# Side-chain swaps in a minibinder against a Xanthomonadales glutaredoxin family protein

The target is a glutaredoxin family protein from Xanthomonadales.

Target sequence: MSMRPWRVRPWSIALACVALAACARPAQVDEAALRATVGEQPVVLLSAAWCGYCARQREDFRRWGVAFDELDVESDPAGSRAYALLRGRGVPIVLVNEHRIHGYAPPRVRELLAESGLLPASASR

Starting binder sequence: QQLLYNYEIKREFRHKGQDYAVAFDKDDGKYYAAEGNFPARGPSLLADDFDTADEAEAFVRAQ

The two are predicted to dock like this:
């Protein structure tokens, strides 16, 4: 009986275990739970009442003509839950479908909206 | 009510006529670039996940 198949077992199984470790790669965000929490609107702003950059992002969306939902992470249960699922470290957080941007980054948000077909042509200015 | 308010302001500075702060999150040991005018509030973030205060400040100054 050849011991070759199971003798490579330690490092082959270790390679399989490494492959199992790769299964933890989804960045530890439950995408289905997140979507169920925030609803069907592809664009979501997580905010707080005291947040100056959140106010700026809100005005950017309005100026760009972008439809969005806003959830307060302190006062809205859905906002609080989404913030926890994302392991938020502050606001704003912008969701565009399954993508998210932490902090205030208008050029990156615009690019993501355009790539997703959610940026009106008039927002080019 | 837990929005990672366990932070410490490490730097405050002005750049291009706006106030900024570098905050340190004691829970994860990371630095954040934030709005400089937030008294006793959580972080209004410009950017997250810097390993050092210098990196966070350099990010702001490159804006």
């Amino acid at each position: 009986m050849s011991m070759r198949p199971w003798r490579v077992r330690p490092w082959s199984i270790a390679l399989a275990c490494v492959a199992l470790a790769a299964c933890a790669r989804p960045a530890q965000v439950d995408e289905a739970a997140l979507r169920a929490t925030v609803g069907e609107q592809p664009v979501v702003l997580l905010s707080a009442a005291w947040c100056g950059y959140c106010a700026r992002q809100r005005e950017d969306f309005r100026r760009w003509g972008v439809a969005f939902d806003e959830l307060d992470v302190e006062s809205d249960p859905a906002g609080s839950r989404a913030y926890a699922l994302l392991r938020g470290r502050g606001v704003p957080i912008v969701l565009v479908n399954e993508h998210r941007i932490h902090g205030y980054a208008p050029p990156r948000v615009r690019e993501l909206l355009a790539e997703s077909g959610l940026l009106p042509a008039s927002a080019s200015r | 009510q837990q929005l990672l308010y366990n932070y410490e302001i490490k730097r405050e500075f002005r750049h291009k006529g706006q106030d900024y702060a570098v905050a340190f999150d004691k829970d994860d040991g990371k630095y954040y670039a934030a709005e400089g005018n937030f008294p006793a509030r959580g972080p209004s973030l410009l950017a997250d996940d810097f390993d050092t205060a210098d990196e966070a400040e350099a990010f702001v100054r490159a804006q």

All structures and binding effects described here come from computer modelling, not from measurement.

## E35Q

E35 sits on the binder's third strand. What happens when its carboxylate becomes a neutral amide of similar size?

Result: E35Q underperforms the starting design in silico. E35 hydrogen-bonds to the backbone of target G52 and rests against target Y53, whereas the glutamine design cannot be placed on the target with confidence. A charged carboxylate may be the better partner for that backbone.

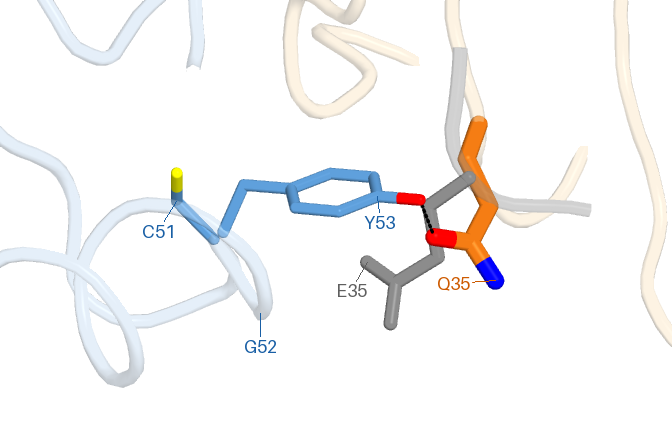
E35Q near target C51, G52 and Y53, with the old side chain in gray, the new one in orange and target residues in blue. Only one of the repeated predictions is pictured each time, with dashes for its possible hydrogen bonds; a bond that most other predictions lack is treated as absent in the text.

## E35P

What does proline do at the same strand position?

Result: The modelled interface deteriorates sharply with E35P. No reliable binding arrangement emerges. Proline has no carboxylate to offer target G52, and its ring removes a backbone NH, so it may also disturb the binder's strand.

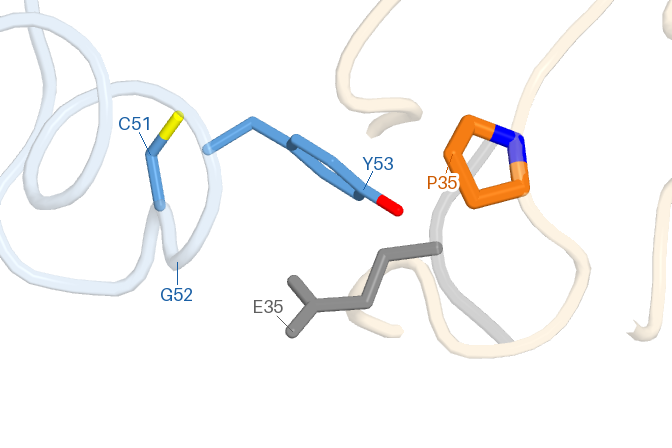
E35P beside target C51, G52 and Y53.

## S44Y

Binder S44 lies in a loop. How does the design fare if its hydroxyl moves to the end of an aromatic ring?

Result: Computed binding goes far down with S44Y. The serine nestles against target C51 and hydrogen-bonds to the backbone of target G52 and Y53. With tyrosine the binder's placement is uncertain, plausibly because a ring cannot fit so close to the target's main chain.

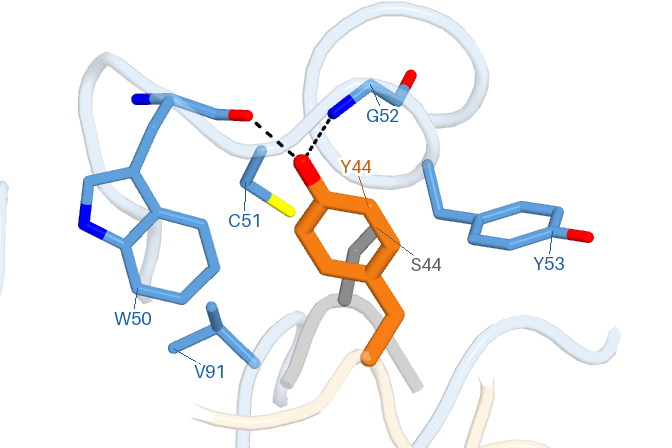
S44Y with target W50, C51, G52, Y53 and V91.

## S44T

And threonine, which keeps the hydroxyl near the binder's backbone and adds a methyl group?

Result: S44T is predicted to bind much worse. The complex is too uncertain to show whether the bonds to target G52 and Y53 survive. A hydroxyl alone is apparently not enough, and the site may lack room for even a small branch.

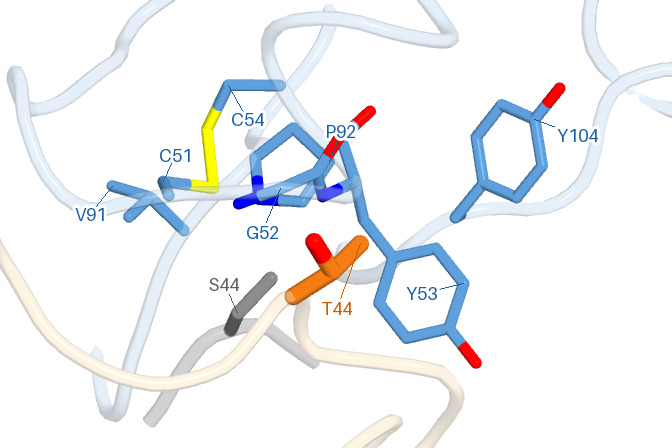
S44T laid onto the earlier design's pose, with target residues including C51, G52, Y53 and C54.

## L4Q

What follows from trading the hydrophobic L4, in the binder's first helix, for polar glutamine?

Result: L4Q outperforms the starting design in silico and is carried forward in the best design so far. L4 only grazes target G88, and Q4 makes no consistent contact with the target, so the contacts do not explain the gain. Glutamine may simply suit a helix position that has little target surface to cover it.

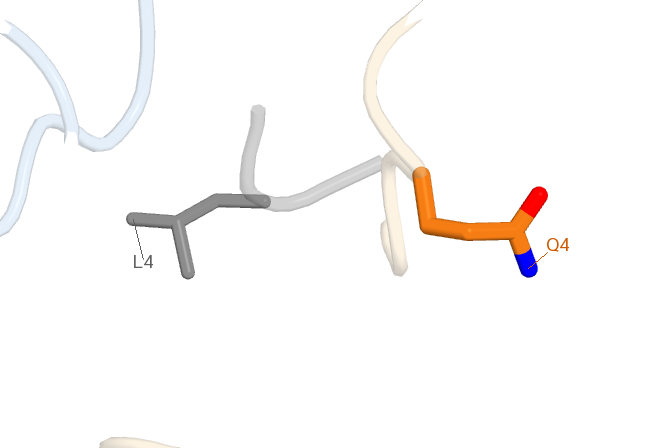
L4Q, with the old binder laid onto the new pose and no target residue close enough to be drawn.

## L45K

Binder L45 follows S44 in the loop. What if it becomes lysine, a long chain with a charged tip?

Result: Computed binding is essentially unchanged by L45K, and the swap is not kept. Like leucine, lysine lies against target G90 and makes backbone-to-backbone hydrogen bonds with target V91 and Y104. It adds a hydrogen bond to the backbone of target R89. Elsewhere, binder L46 gains contact with target Y104, while binder Y32 loses its packing against R89. Lysine's hydrocarbon stem seems able to stand in for leucine.

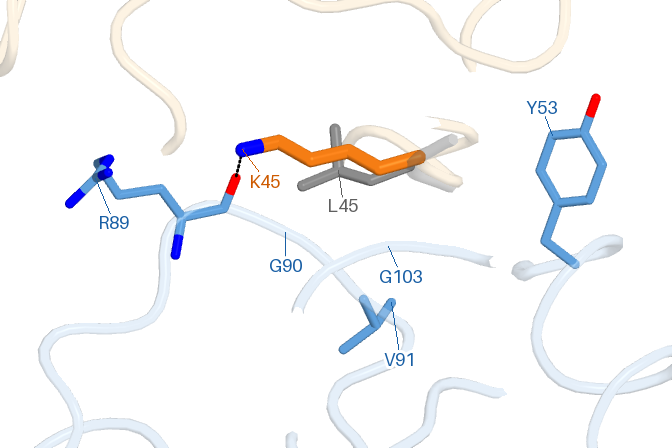
L45K among target Y53, R89, G90, V91 and G103.

## G42L

Binder G42, in the same loop, has no side chain. What does giving it a leucine do?

Result: The modelled interaction gets much weaker with G42L. Glycine just brushes target W50, and the leucine design has no dependable fit on the target. Glycine can adopt backbone angles that other residues resist, so the loop may need its flexibility, its small size or both.

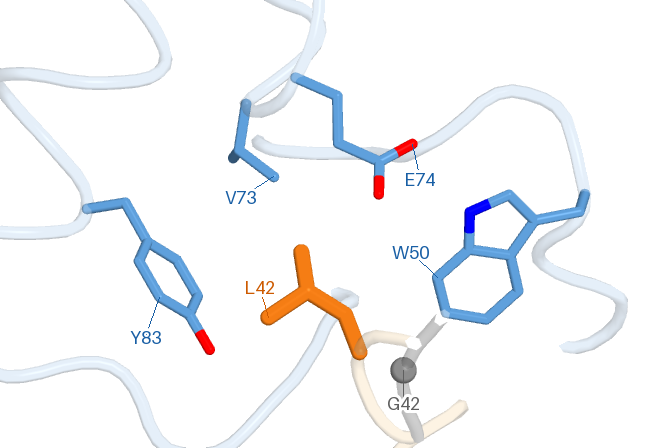
G42L near target W50, V73, E74 and Y83.

## L45S

Back at binder position 45, how does a short, polar serine compare with leucine?

Result: L45S underperforms by a wide margin in silico. Leucine covers target G90 while its backbone pairs with target V91 and Y104; with serine, the binding mode is unresolved. Since lysine is tolerated here, the position probably needs enough hydrocarbon to cover G90 and shelter those backbone bonds.

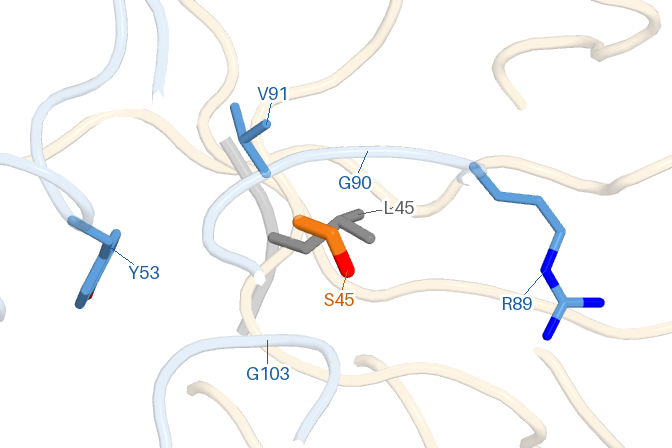
L45S among target Y53, R89, G90, V91 and G103.

## L3Y

What happens when L3, in the binder's first helix, grows into a tyrosine?

Result: L3Y is predicted to bind worse. Leucine sits against target V73 and Y83, but tyrosine finds no lasting contact. A new contact between binder L45 and target G103 does not make up the difference. The rigid, polar-tipped ring may fit this hydrophobic patch less well.

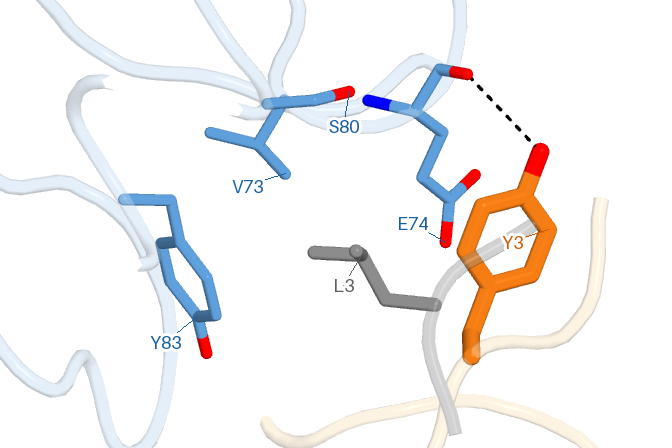
L3Y with target V73, E74, S80 and Y83.

## L3A

And if binder L3 shrinks to alanine?

Result: Computed binding goes down with L3A. The contacts with target V73 and Y83 disappear, presumably because a methyl group cannot reach them. Taken with the tyrosine design, this suggests a preference for a medium-sized aliphatic side chain.

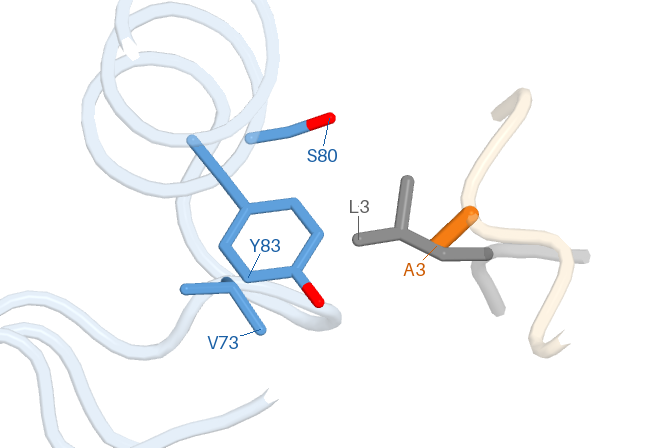
L3A with target V73, S80 and Y83.

## S44M

Methionine is unbranched and flexible. How does it do in place of binder S44?

Result: With S44M, the modelled interface deteriorates severely. No trustworthy arrangement replaces serine's contacts with target C51, G52 and Y53. Methionine lacks the hydroxyl and takes up more space, and either difference could be responsible.

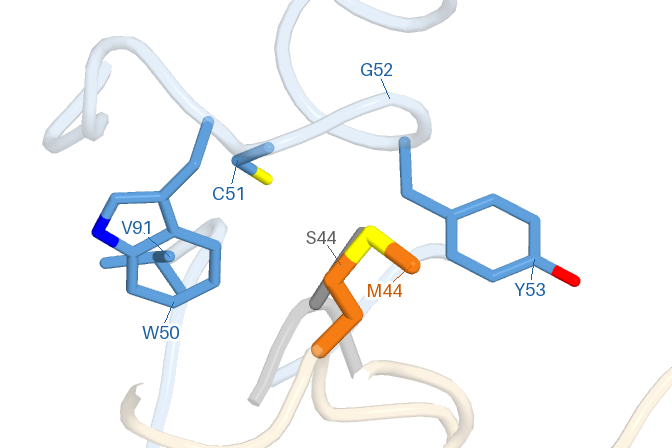
S44M beside target W50, C51, G52, Y53 and V91.

## Y32W

On the binder's third strand, what comes of exchanging Y32 for the larger aromatic tryptophan?

Result: The modelled interaction gets weaker with Y32W. Both rings lie against target R89, a common pairing for arginine. The design even gains a contact between binder L45 and target G103, and a salt bridge between binder D48 and R89. These contacts leave the decline unexplained, and show that added contacts need not mean better predicted binding.

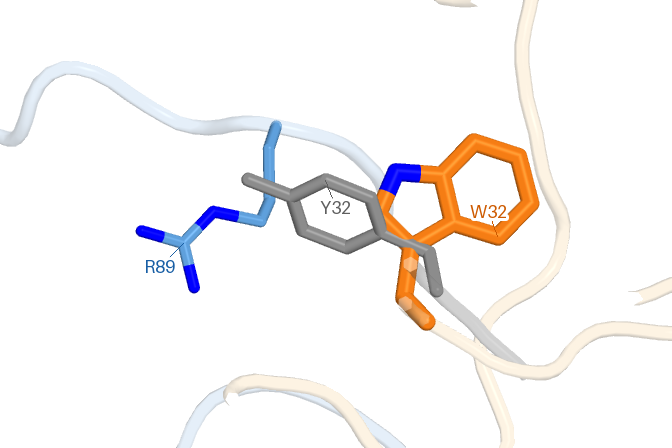
Y32W next to target R89.

## E35D

What if binder E35 keeps its negative charge but becomes one carbon shorter?

Result: E35D underperforms in silico. Glutamate reaches the backbone of target G52 and the side of target Y53, while the aspartate design cannot be positioned reliably. Alongside the glutamine and proline designs, this suggests that both charge and reach matter.

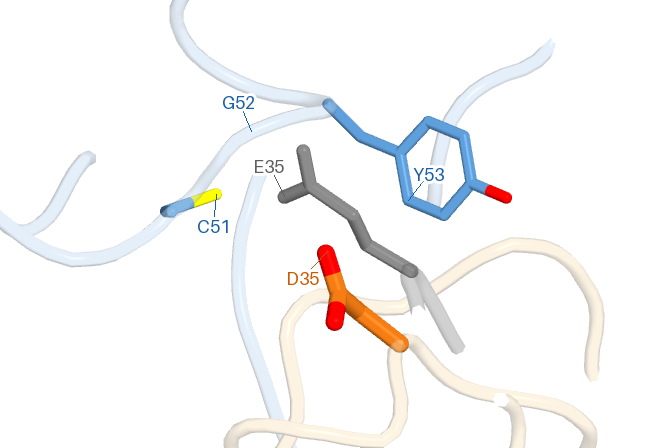
E35D near target C51, G52 and Y53.

## D25R

Binder D25 sits on the second strand. What does reversing its charge with arginine do?

Result: The modelled interface improves greatly with D25R, which joins L4Q in the best design so far. D25 forms a salt bridge with target R89, whereas R25 lies against that residue. Arginines can stack despite their like charges, which may be happening here.

The contacts also shift elsewhere. Binder A47 meets target G103 and takes over from binder L46 in backbone hydrogen bonding with target Y104, while L46 now leans against Y104. Binder D28 loses its salt bridge to R89, and binder S44 its hydrogen bond to target G52. The gain may owe as much to this rearrangement as to the arginine's own contact.

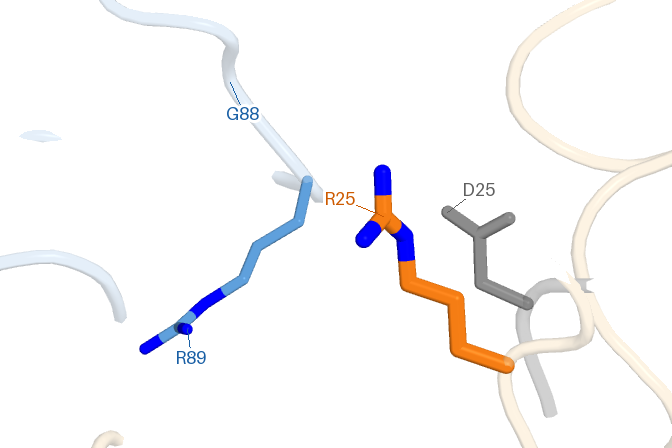
D25R beside target G88 and R89.

## R25M

How does methionine, long but uncharged, compare with the binder's new R25?

Result: R25M is predicted to bind far worse. Methionine still touches target R89, but binder Y7 loses its hydrogen bond to that residue's backbone, binder Q18 its bond to target R56, and binder A47 its contact with target G103. In exchange, binder L3 meets target V73, binder Y5 meets target W50, and binder D28 regains its salt bridge to R89. Arginine's guanidinium group may support an overall fit that neither methionine nor aspartate provides.

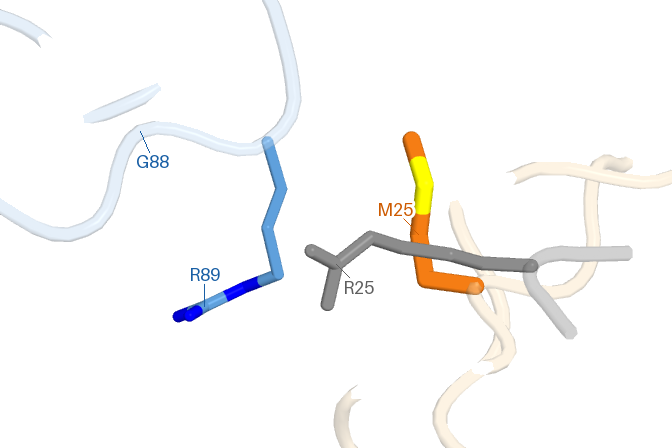
R25M beside target G88 and R89.

## S44F

With R25 in place, what does phenylalanine do at binder position 44?

Result: Computed binding drops steeply with S44F. In the best design so far, serine still touches target C51 and hydrogen-bonds to the backbone of target Y53. Phenylalanine cannot make that bond and yields no convincing complex. Every replacement tried here is larger than serine, which points to a tight space.

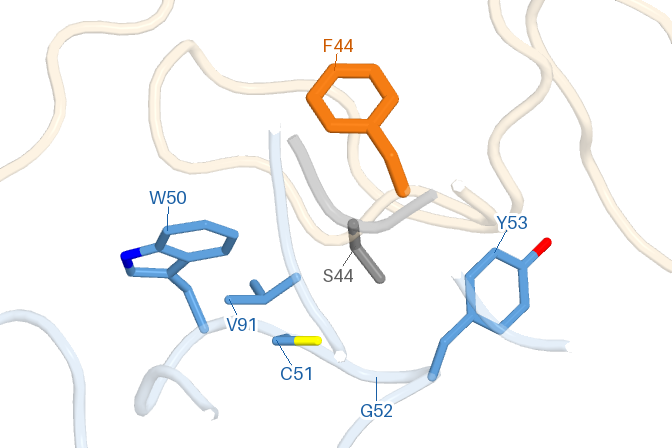
S44F laid onto the earlier design's pose, with target W50, C51, G52, Y53 and V91.

## L46F

What happens when the binder's loop residue L46 becomes aromatic phenylalanine?

Result: The modelled interaction gets far weaker with L46F. Both side chains rest against target Y53 and Y104, so the visible changes lie elsewhere. Binder D49 loses its salt bridge with target R89, and the positive charge of binder R25 comes close to that of R89, although binder L3 gains contact with target V73. The bulkier ring may shift the binder enough to upset the charge balance around R89.

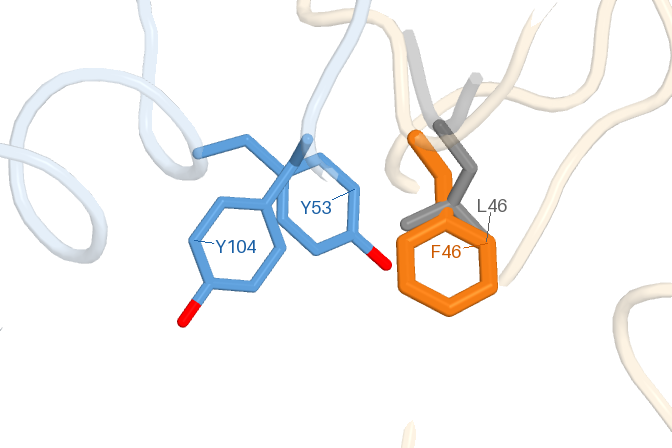
L46F with target Y53 and Y104.

## G42L alongside R25

How does leucine at binder position 42 fare in a design that carries D25R?

Result: G42L again underperforms heavily in silico. Glycine's light touch on target W50 gives way to a complex with no well-defined arrangement. The same outcome in both backgrounds suggests that the loop's shape or clearance depends on glycine.

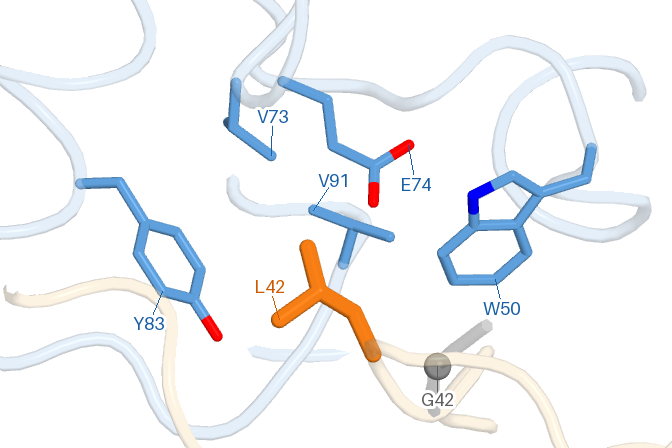
G42L near target W50, V73, E74, Y83 and V91.

## The final design and what the target wants

The best design overall carries L4Q and D25R. It is predicted to bind far better than the starting design, and its interface is modelled with confidence.

Final binder sequence: QQLQYNYEIKREFRHKGQDYAVAFRKDDGKYYAAEGNFPARGPSLLADDFDTADEAEAFVRAQ

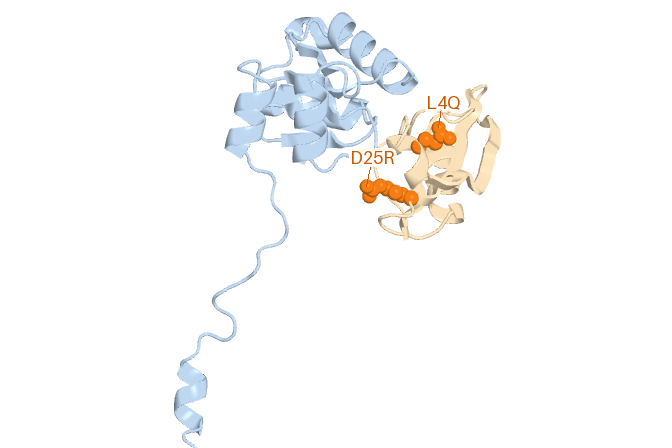
The whole final complex, with the target in pale blue, the binder in pale orange and the side chains changed by L4Q and D25R as orange spheres.

The predictions favor a binder loop that pairs its backbone with the target's: binder P43 with target V91, binder L45 with target V91 and Y104, and binder A47 with target Y104. Within that loop they favor glycine at 42 and serine at 44, where the binder approaches target C51 and the Y53 backbone. Position 45 appears to need a substantial hydrocarbon portion, as in leucine or lysine, and leucine is preferred to phenylalanine at 46.

Around the loop, the predictions favor glutamate at binder position 35, facing target G52 and Y53, and leucine at 3, which in the final design touches target W50 and Y83. Glutamine is preferred to leucine at 4, despite having no steady target partner. Target R89 is surrounded by binder R25 and Y32, with a salt bridge from binder D49 and a hydrogen bond to its backbone from binder Y7. Binder P39, R41 and P43 cover target W50, binder Q18 bonds to target R56, and binder D48 pairs with target R108, though no swap tests these residues.

The predictions argue against enlarging binder residues 42 or 44, cutting 45 down to serine, changing the charge or reach of E35, or placing larger aromatics at 3, 32 or 46. They also disfavor alanine at 3. At 25 they prefer arginine to both methionine and aspartate, even though the neighboring target residue is itself positively charged.